The target is an SCP domain-containing protein from a flowering plant (Magnoliopsida).

Target sequence: MAMAIATITTLNFHLSKGYETNNQMIQQFLEVQNQARKEVDIPPLKWDPKLATYARAYSNQRRGDCNLVHSSGPFGENIFWGQGNKWSVRDAVAQWVQEGVNYHHESNLCSSQDCTHYTQIVWRTTKNVGCAKVICNSGDTFITCEYYPHGNYVGARPY

Starting nanobody, numbered sequentially along the chain: QVQLQESGGGLVQPGGSLRLSCAASGSISSPSHMGWYRQAPGKQRELVAAIDILGFPIYADSVKGRFTISRDNAKNTVYLQMNSLKPEDTAVYYCTARLGSNGLAYWGQGTQVTVSS

Here is the predicted structure of the unmutated complex.
Amino acid sequence: MAMAIATITTLNFHLSKGYETNNQMIQQFLEVQNQARKEVDIPPLKWDPKLATYARAYSNQRRGDCNLVHSSGPFGENIFWGQGNKWSVRDAVAQWVQEGVNYHHESNLCSSQDCTHYTQIVWRTTKNVGCAKVICNSGDTFITCEYYPHGNYVGARPY
Amino acid sequence: QVQLQESGGGLVQPGGSLRLSCAASGSISSPSHMGWYRQAPGKQRELVAAIDILGFPIYADSVKGRFTISRDNAKNTVYLQMNSLKPEDTAVYYCTARLGSNGLAYWGQGTQVTVSS
Repeated sequence: MAMAIATITTLNFHLSKGYETNNQMIQQFLEVQNQARKEVDIPPLKWDPKLATYARAYSNQRRGDCNLVHSSGPFGENIFWGQGNKWSVRDAVAQWVQEGVNYHHESNLCSSQDCTHYTQIVWRTTKNVGCAKVICNSGDTFITCEYYPHGNYVGARPY
Repeated sequence: QVQLQESGGGLVQPGGSLRLSCAASGSISSPSHMGWYRQAPGKQRELVAAIDILGFPIYADSVKGRFTISRDNAKNTVYLQMNSLKPEDTAVYYCTARLGSNGLAYWGQGTQVTVSS
């Protein structure tokens, strides 16, 4: 009785944790990005499994060198590298969204080196996102998000 | 080396039509995006329209409903059909192509479009 109950509870927790962790990761990718979009009054991104599949395949290609290099696909793309394996997907997305403090909408200019992660996140005509996280052979974290339709057209405004 | 050759510009009366075309050649094959920007005297270059390799178009608000972008992927050629032209559309129109959405953009030399009565 006690051993059977503990075994069932442990198994249910493990299966439930695995499923919730998968859904939790998707929600972590979406939640911060869609909050940023809500703040500028544009519709939320929807998760697209095809974009996520592309993001995973590309992230897996990078596992060997973990280099912060863009893929050659037709999608908008945000990539993140962090030393070590403790970077969450929320950490990466939050860093991208934080670029928004340097983005000046009236002039469409960035007061720092790069606002393009943020401007892709809040790109009004982008509808879908899909993302993946991998741990590289080095032990470092590589995270990729793919966006469709593509944003960040030169000289165009995100919103 | 990448070459973008625009054609189809010219002088037209208000309400008229023009069709621009641009072929990409050289070391660029299967550009992920092709498009058109324009620059009027004393103004900054602005996006007019772009289209990705999957066929999804984007337009500046000022040209929606009047301009139509299309592309022929086999020829690496993009087209801009410009209808109901207005004097405000007068500008040099530049073709652009990009291999990946985050890679280098290549630019044509430009073709003049002048809309005047």

The structures and binding effects described here are all model predictions, and none is an experimental finding.

## Aspartate at 32

What happens when the nanobody's CDR1 takes on a negative charge through S32D? Predicted affinity is lower. The original serine rests against the target's P74, whereas the variant cannot be placed on the target with confidence, so its contacts are unknown. A proline ring offers a carboxylate no partner, which may be the difficulty. The starting design remains the current lead.

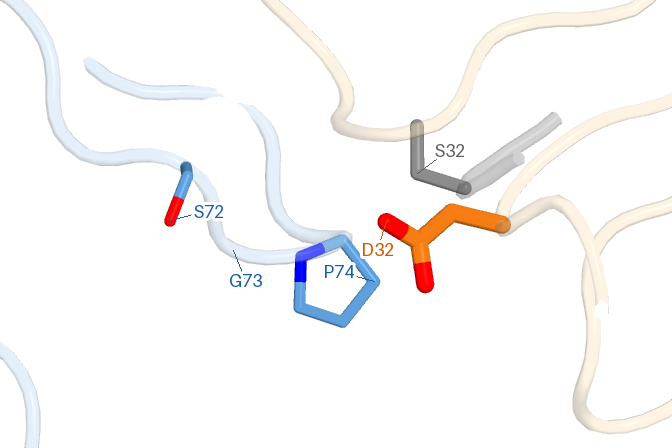
S32D beside target S72, G73 and P74, with the old side chain in gray, the new one in orange and the target's residues in blue. The close-ups each come from a single predicted structure, whose polar contacts are dashed; the text counts only contacts that most of the models share.

## Serine at 100, proline at 101

How does CDR3 respond to G100S/S101P? The pair brings a predicted gain and becomes the current lead.

Binder G100 only grazes target S72 and G73, while S100 sits against S72. Binder S101 hydrogen-bonds to target G73, F75 and H150. Proline, with no backbone NH or hydroxyl, gives up those bonds and lies against P74 and H150. Elsewhere, binder H33 gains a hydrogen bond to target H150 and binder F56 reaches target T125, while H33 leaves target P74 and binder L47 leaves target Y153. A closer fit may outweigh the lost bonds, but this variant cannot divide the credit between its mutations.

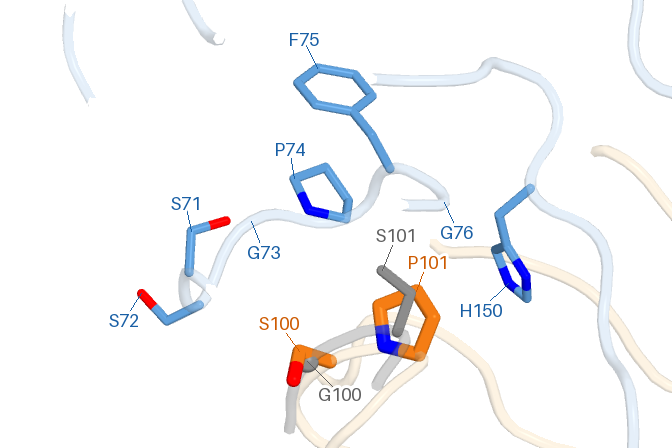
G100S/S101P with target residues S71 through G76 and H150.

## Phenylalanine at 54

What does an aromatic ring do in CDR2, as in L54F? This variant is predicted to bind more tightly. Leucine touches only the target's Y148, and phenylalanine keeps that contact while extending to P74 and F75. Flat rings pair well with both proline and other aromatics, so the benefit plausibly comes from covering more of this nonpolar patch. F54 joins the current lead.

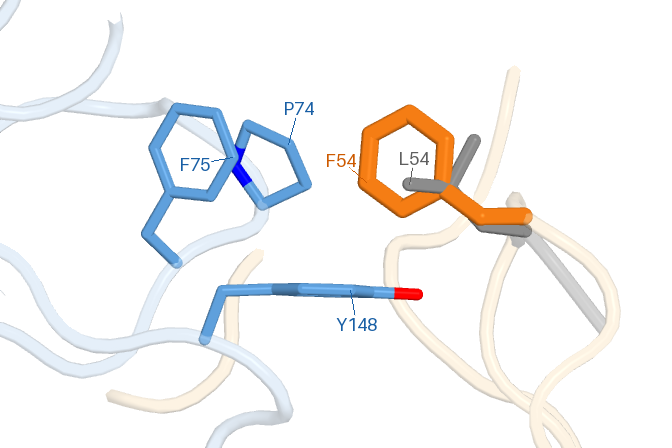
L54F with target P74, F75 and Y148.

## Glutamate at 99

Does it matter if L99E swaps a hydrophobic CDR3 residue for an acidic one? Predicted affinity is about the same. The leucine just brushes the target's S72, and the glutamate has no persistent contact with the target. There seems to be little to lose at this edge of the interface, and the charge finds no partner. The current lead keeps L99.

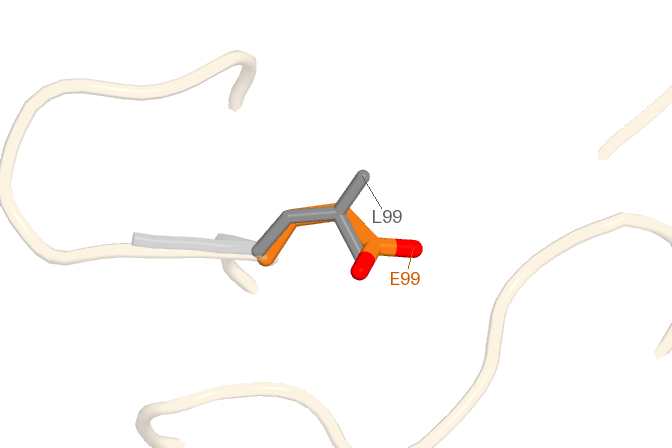
L99E, with no target residue close enough to be drawn.

## Asparagine at 101, aspartate at 102

How does the polar CDR3 pair P101N/N102D fare? It produces a large predicted loss and is dropped.

Binder N101 hydrogen-bonds to the backbone of target G73 and F75, but lacks proline's contacts with P74 and H150. Binder D102 touches target H70, as the asparagine did. Binder D52 settles against target Y148, while binder H33 loses its hydrogen bond to target H150. The new bonds apparently do not pay for what is lost, although either mutation could be responsible.

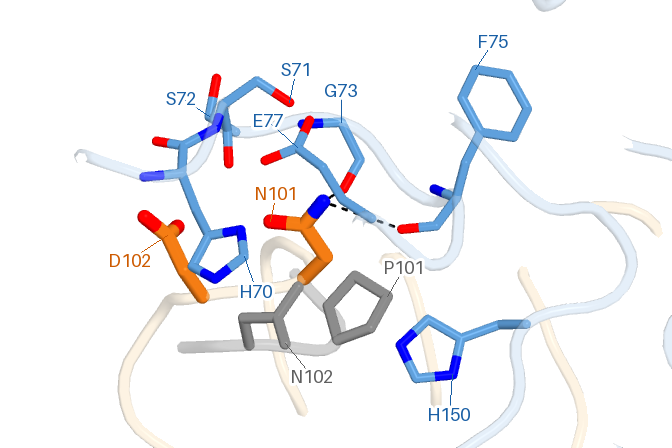
P101N/N102D with target residues including H70, G73, F75 and H150.

## Alanine at 32

What if S32A removes the hydroxyl from this CDR1 serine? The variant scores above the current lead and replaces it. Both side chains touch the target's P74, so the contacts alone do not explain the difference. A methyl group probably suits the proline ring better than a group that prefers water, which would also fit the predicted loss with aspartate.

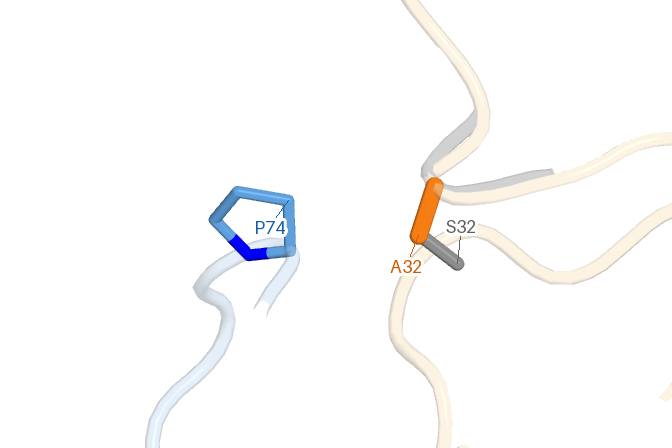
S32A next to target P74.

## Glycine at 100, arginine at 101

What comes of S100G/P101R, which restores glycine in CDR3 and puts a long, positive side chain beside it? Predicted affinity is far lower, and neither mutation is kept.

In the current lead, binder S100 meets target S72, and binder P101 nestles against target P74, F75 and H150. Glycine only skims S72 and G73, while arginine turns toward target H70 and E77, hydrogen-bonding to H70 and the G73 backbone. Binder H33 trades its bond to target H150 for one to the P74 backbone and leaves target Y153. Binder D52 adds contact with target Y148, and binder N102 bonds to the H70 backbone. The disruption around H150 may be the cost, but the two mutations cannot be separated here.

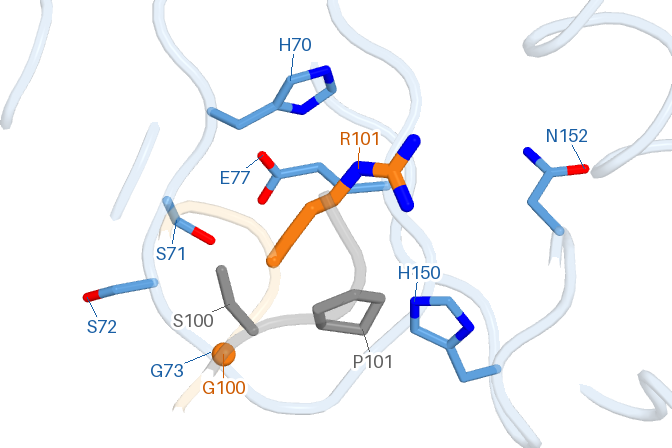
S100G/P101R with target residues including H70, S72, E77 and H150.

## Asparagine at 52

Can an amide stand in for a CDR2 carboxylate, as in D52N? The variant is predicted to bind much more weakly. Binder D52 hydrogen-bonds to the target's Y148, and with asparagine no reliable binding arrangement emerges. The two side chains are nearly the same size, so the charge may be what matters, since a carboxylate is a stronger acceptor for a tyrosine hydroxyl. D52 stays.

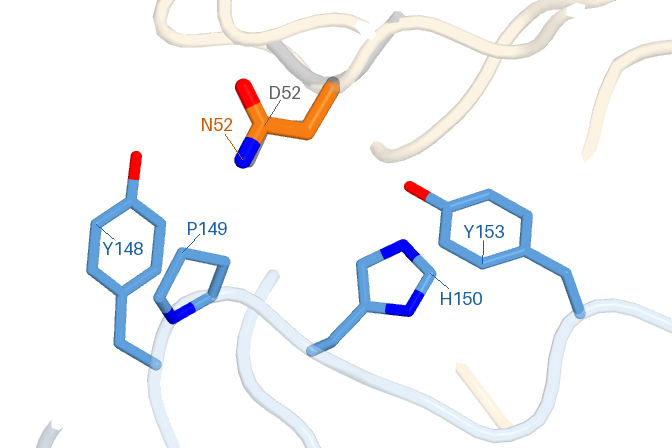
D52N, laid onto the earlier design's pose, with target Y148, P149, H150 and Y153.

## Isoleucine at 33

What is the effect of making CDR1 more hydrophobic with H33I? It is a predicted loss. Binder H33 lies against the target's H150 and Y153 and also hydrogen-bonds to H150. Isoleucine touches both residues but cannot form that bond, suggesting that nonpolar contact does only part of this position's job. The current lead keeps its histidine.

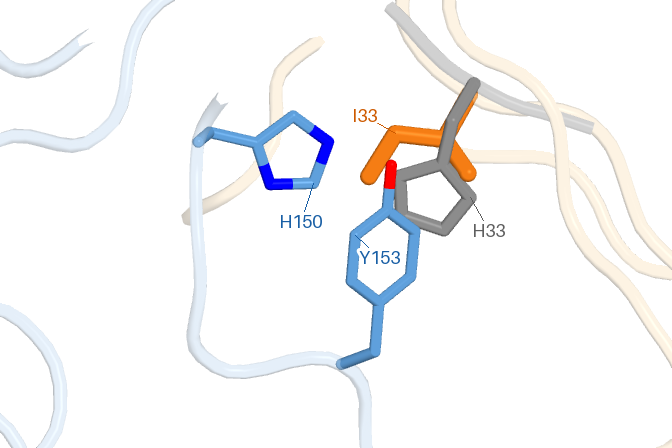
H33I with target H150 and Y153.

## Leucine at 33

Does moving the side chain's branch point, with H33L, make a difference? This variant scores far below the current lead and is set aside. Like isoleucine, leucine meets target H150 and Y153 without histidine's hydrogen bond. In addition, binder P101 loses contact with target F75, so leucine's shape may disturb the neighboring CDR3. Both aliphatic replacements point to the value of a flat ring that can hydrogen-bond.

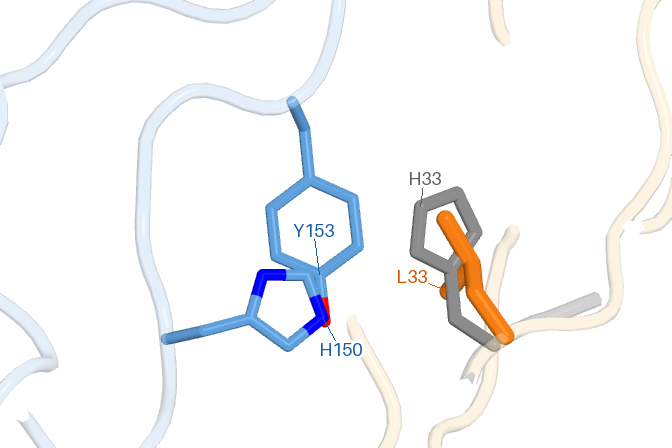
H33L with target H150 and Y153.

## Serine at 102

What follows from shortening a polar CDR3 side chain through N102S? Predicted affinity is essentially unchanged. Asparagine and serine both rest against the target's H70, so that contact does not appear to need the amide. The current lead retains N102.

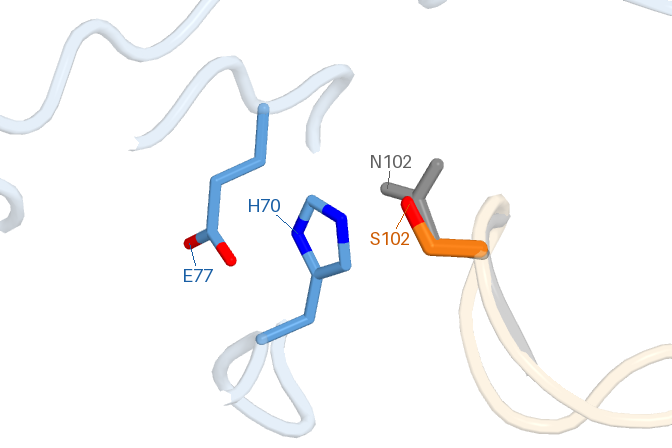
N102S near target H70 and E77.

## Leucine at 102

And how does the nonpolar N102L compare? It scores about level with the current lead and is not adopted. Leucine keeps the contact with target H70 and adds one with target E77. A hydrocarbon has little to offer a charged glutamate, which may be why the extra contact brings nothing. With asparagine, serine and leucine faring alike, this position looks permissive.

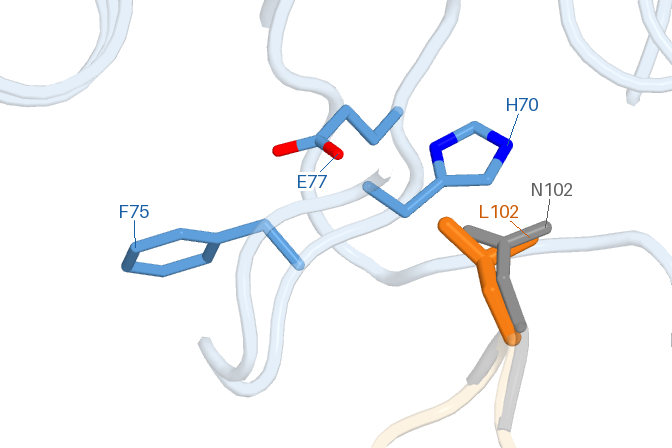
N102L with target H70, F75 and E77.

## Alanine at 101

What happens when P101A takes the ring out of CDR3? There is no clear predicted gain or loss. Alanine still touches target P74 and H150, though not F75. Its free backbone NH allows a hydrogen bond to target G73, and binder N102 picks up a bond to the F75 backbone. These may offset the lost contact, so a small nonpolar side chain seems sufficient. The current lead stays with proline.

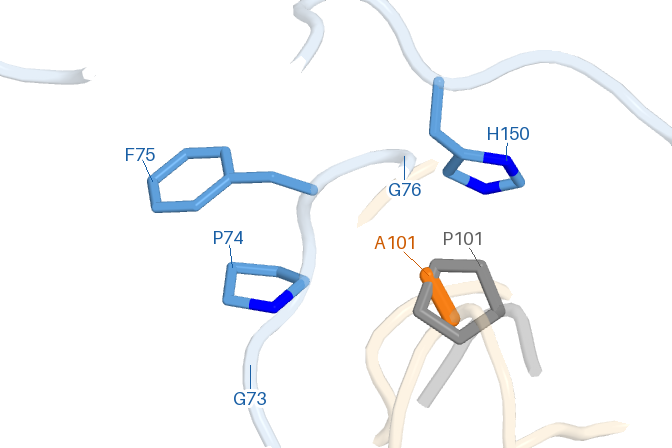
P101A with target residues G73 through G76 and H150.

## Valine at 58

Is the interface sensitive to I58V, which trims a carbon from CDR2? The variant is predicted to bind about as tightly as the current lead. Both branched side chains lean on the target's Y153, so isoleucine's extra carbon appears to contribute little. I58 is carried forward.

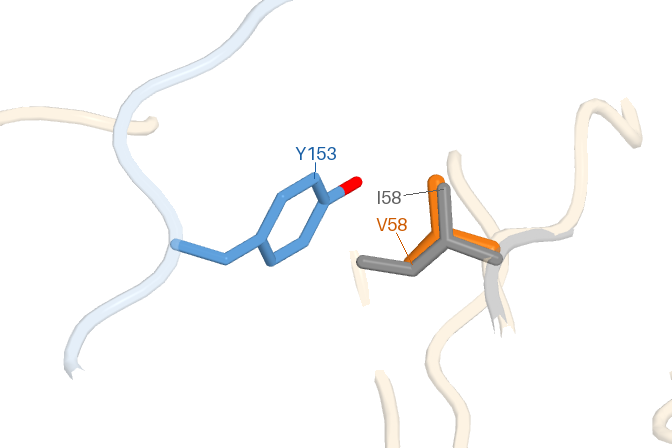
I58V beside target Y153.

## Serine at 101

What does P101S do, returning the starting residue to this CDR3 position alone? Predicted affinity is lower, so proline stays.

Serine hydrogen-bonds to the backbone of target G73, P74 and F75 and still touches P74, but it gives up proline's nonpolar contacts with F75 and H150. Binder H33 also leaves target Y153, and binder F56 leaves target T125. Since alanine is tolerated, the hydroxyl is the likely problem. This suggests that proline contributed to the predicted gain of G100S/S101P, while the share of S100 remains unknown.

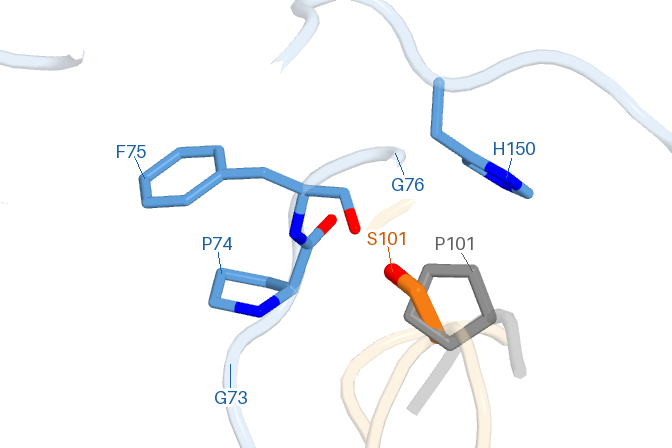
P101S with target residues G73 through G76 and H150.

## Aspartate at 56

How does CDR2 behave when F56D replaces a ring with a short acid? Predicted affinity hardly moves, and the current lead keeps F56.

Phenylalanine contacts target T125 and P149. Aspartate retains only P149 but hydrogen-bonds to target Y148, while binder D52 loses its own bond to that tyrosine and binder P101 slips off target F75. One carboxylate seems to take over from the other. Together with D52N, this suggests that Y148 favors an acidic partner, with some freedom in where it comes from.

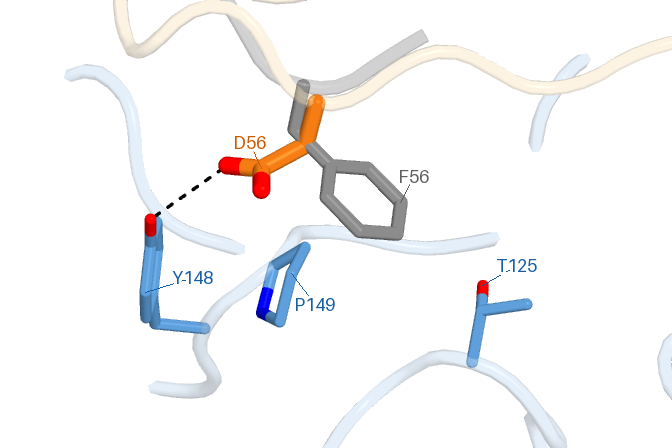
F56D with target T125, Y148 and P149.

## Arginine at 101

What does P101R do in CDR3 when S100 is left in place? The result is a large predicted loss, and the variant is discarded.

Arginine touches target P74, F75 and H150, as proline does, and also reaches N152. It hydrogen-bonds to H150 and to the backbone of G73, G151 and N152. These contacts do not explain the outcome, though confining a long, flexible, charged side chain may cost more than its bonds return. Arginine alone is evidently enough for a loss like that of S100G/P101R.

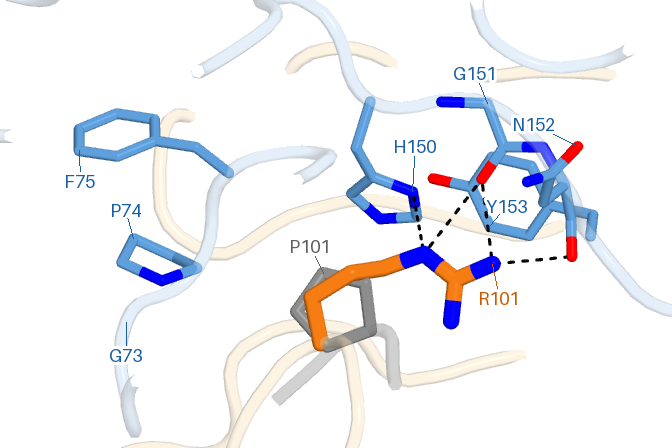
P101R with target residues including P74, F75, H150 and N152.

## What this target wants from a binder

The best design carries S32A/L54F/G100S/S101P. It is predicted to bind much more tightly than the starting nanobody, and its interface is modelled with confidence.

Final sequence: QVQLQESGGGLVQPGGSLRLSCAASGSISSPAHMGWYRQAPGKQRELVAAIDIFGFPIYADSVKGRFTISRDNAKNTVYLQMNSLKPEDTAVYYCTARLSPNGLAYWGQGTQVTVSS

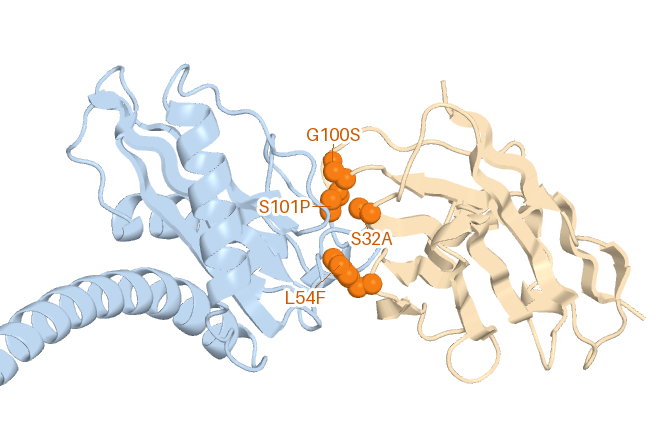
The whole final complex, with the target in pale blue, the binder in pale orange and the side chains that differ from the start as orange spheres.

The predictions favor nonpolar cover around the target's P74 and F75. That means a small methyl side chain at binder position 32, an aromatic ring at 54 that also reaches target Y148, and proline or alanine at 101 beside target H150.

They also favor keeping particular polar partners: binder H33, which bonds to target H150 and lies against Y153, and the carboxylate of binder D52, which bonds to target Y148. Binder Y37 and A50 contact target V154 and Y153, respectively, but are untested, and the contribution of binder S100 against target S72 is not isolated. Binder positions 56, 58, 99 and 102 tolerate the single mutations tried there.

The changes to avoid, according to the predictions, are aspartate at binder position 32, aliphatic side chains at 33, asparagine at 52, and serine or arginine at 101. At that last position, extra hydrogen bonds repeatedly fail to improve on a compact nonpolar fit.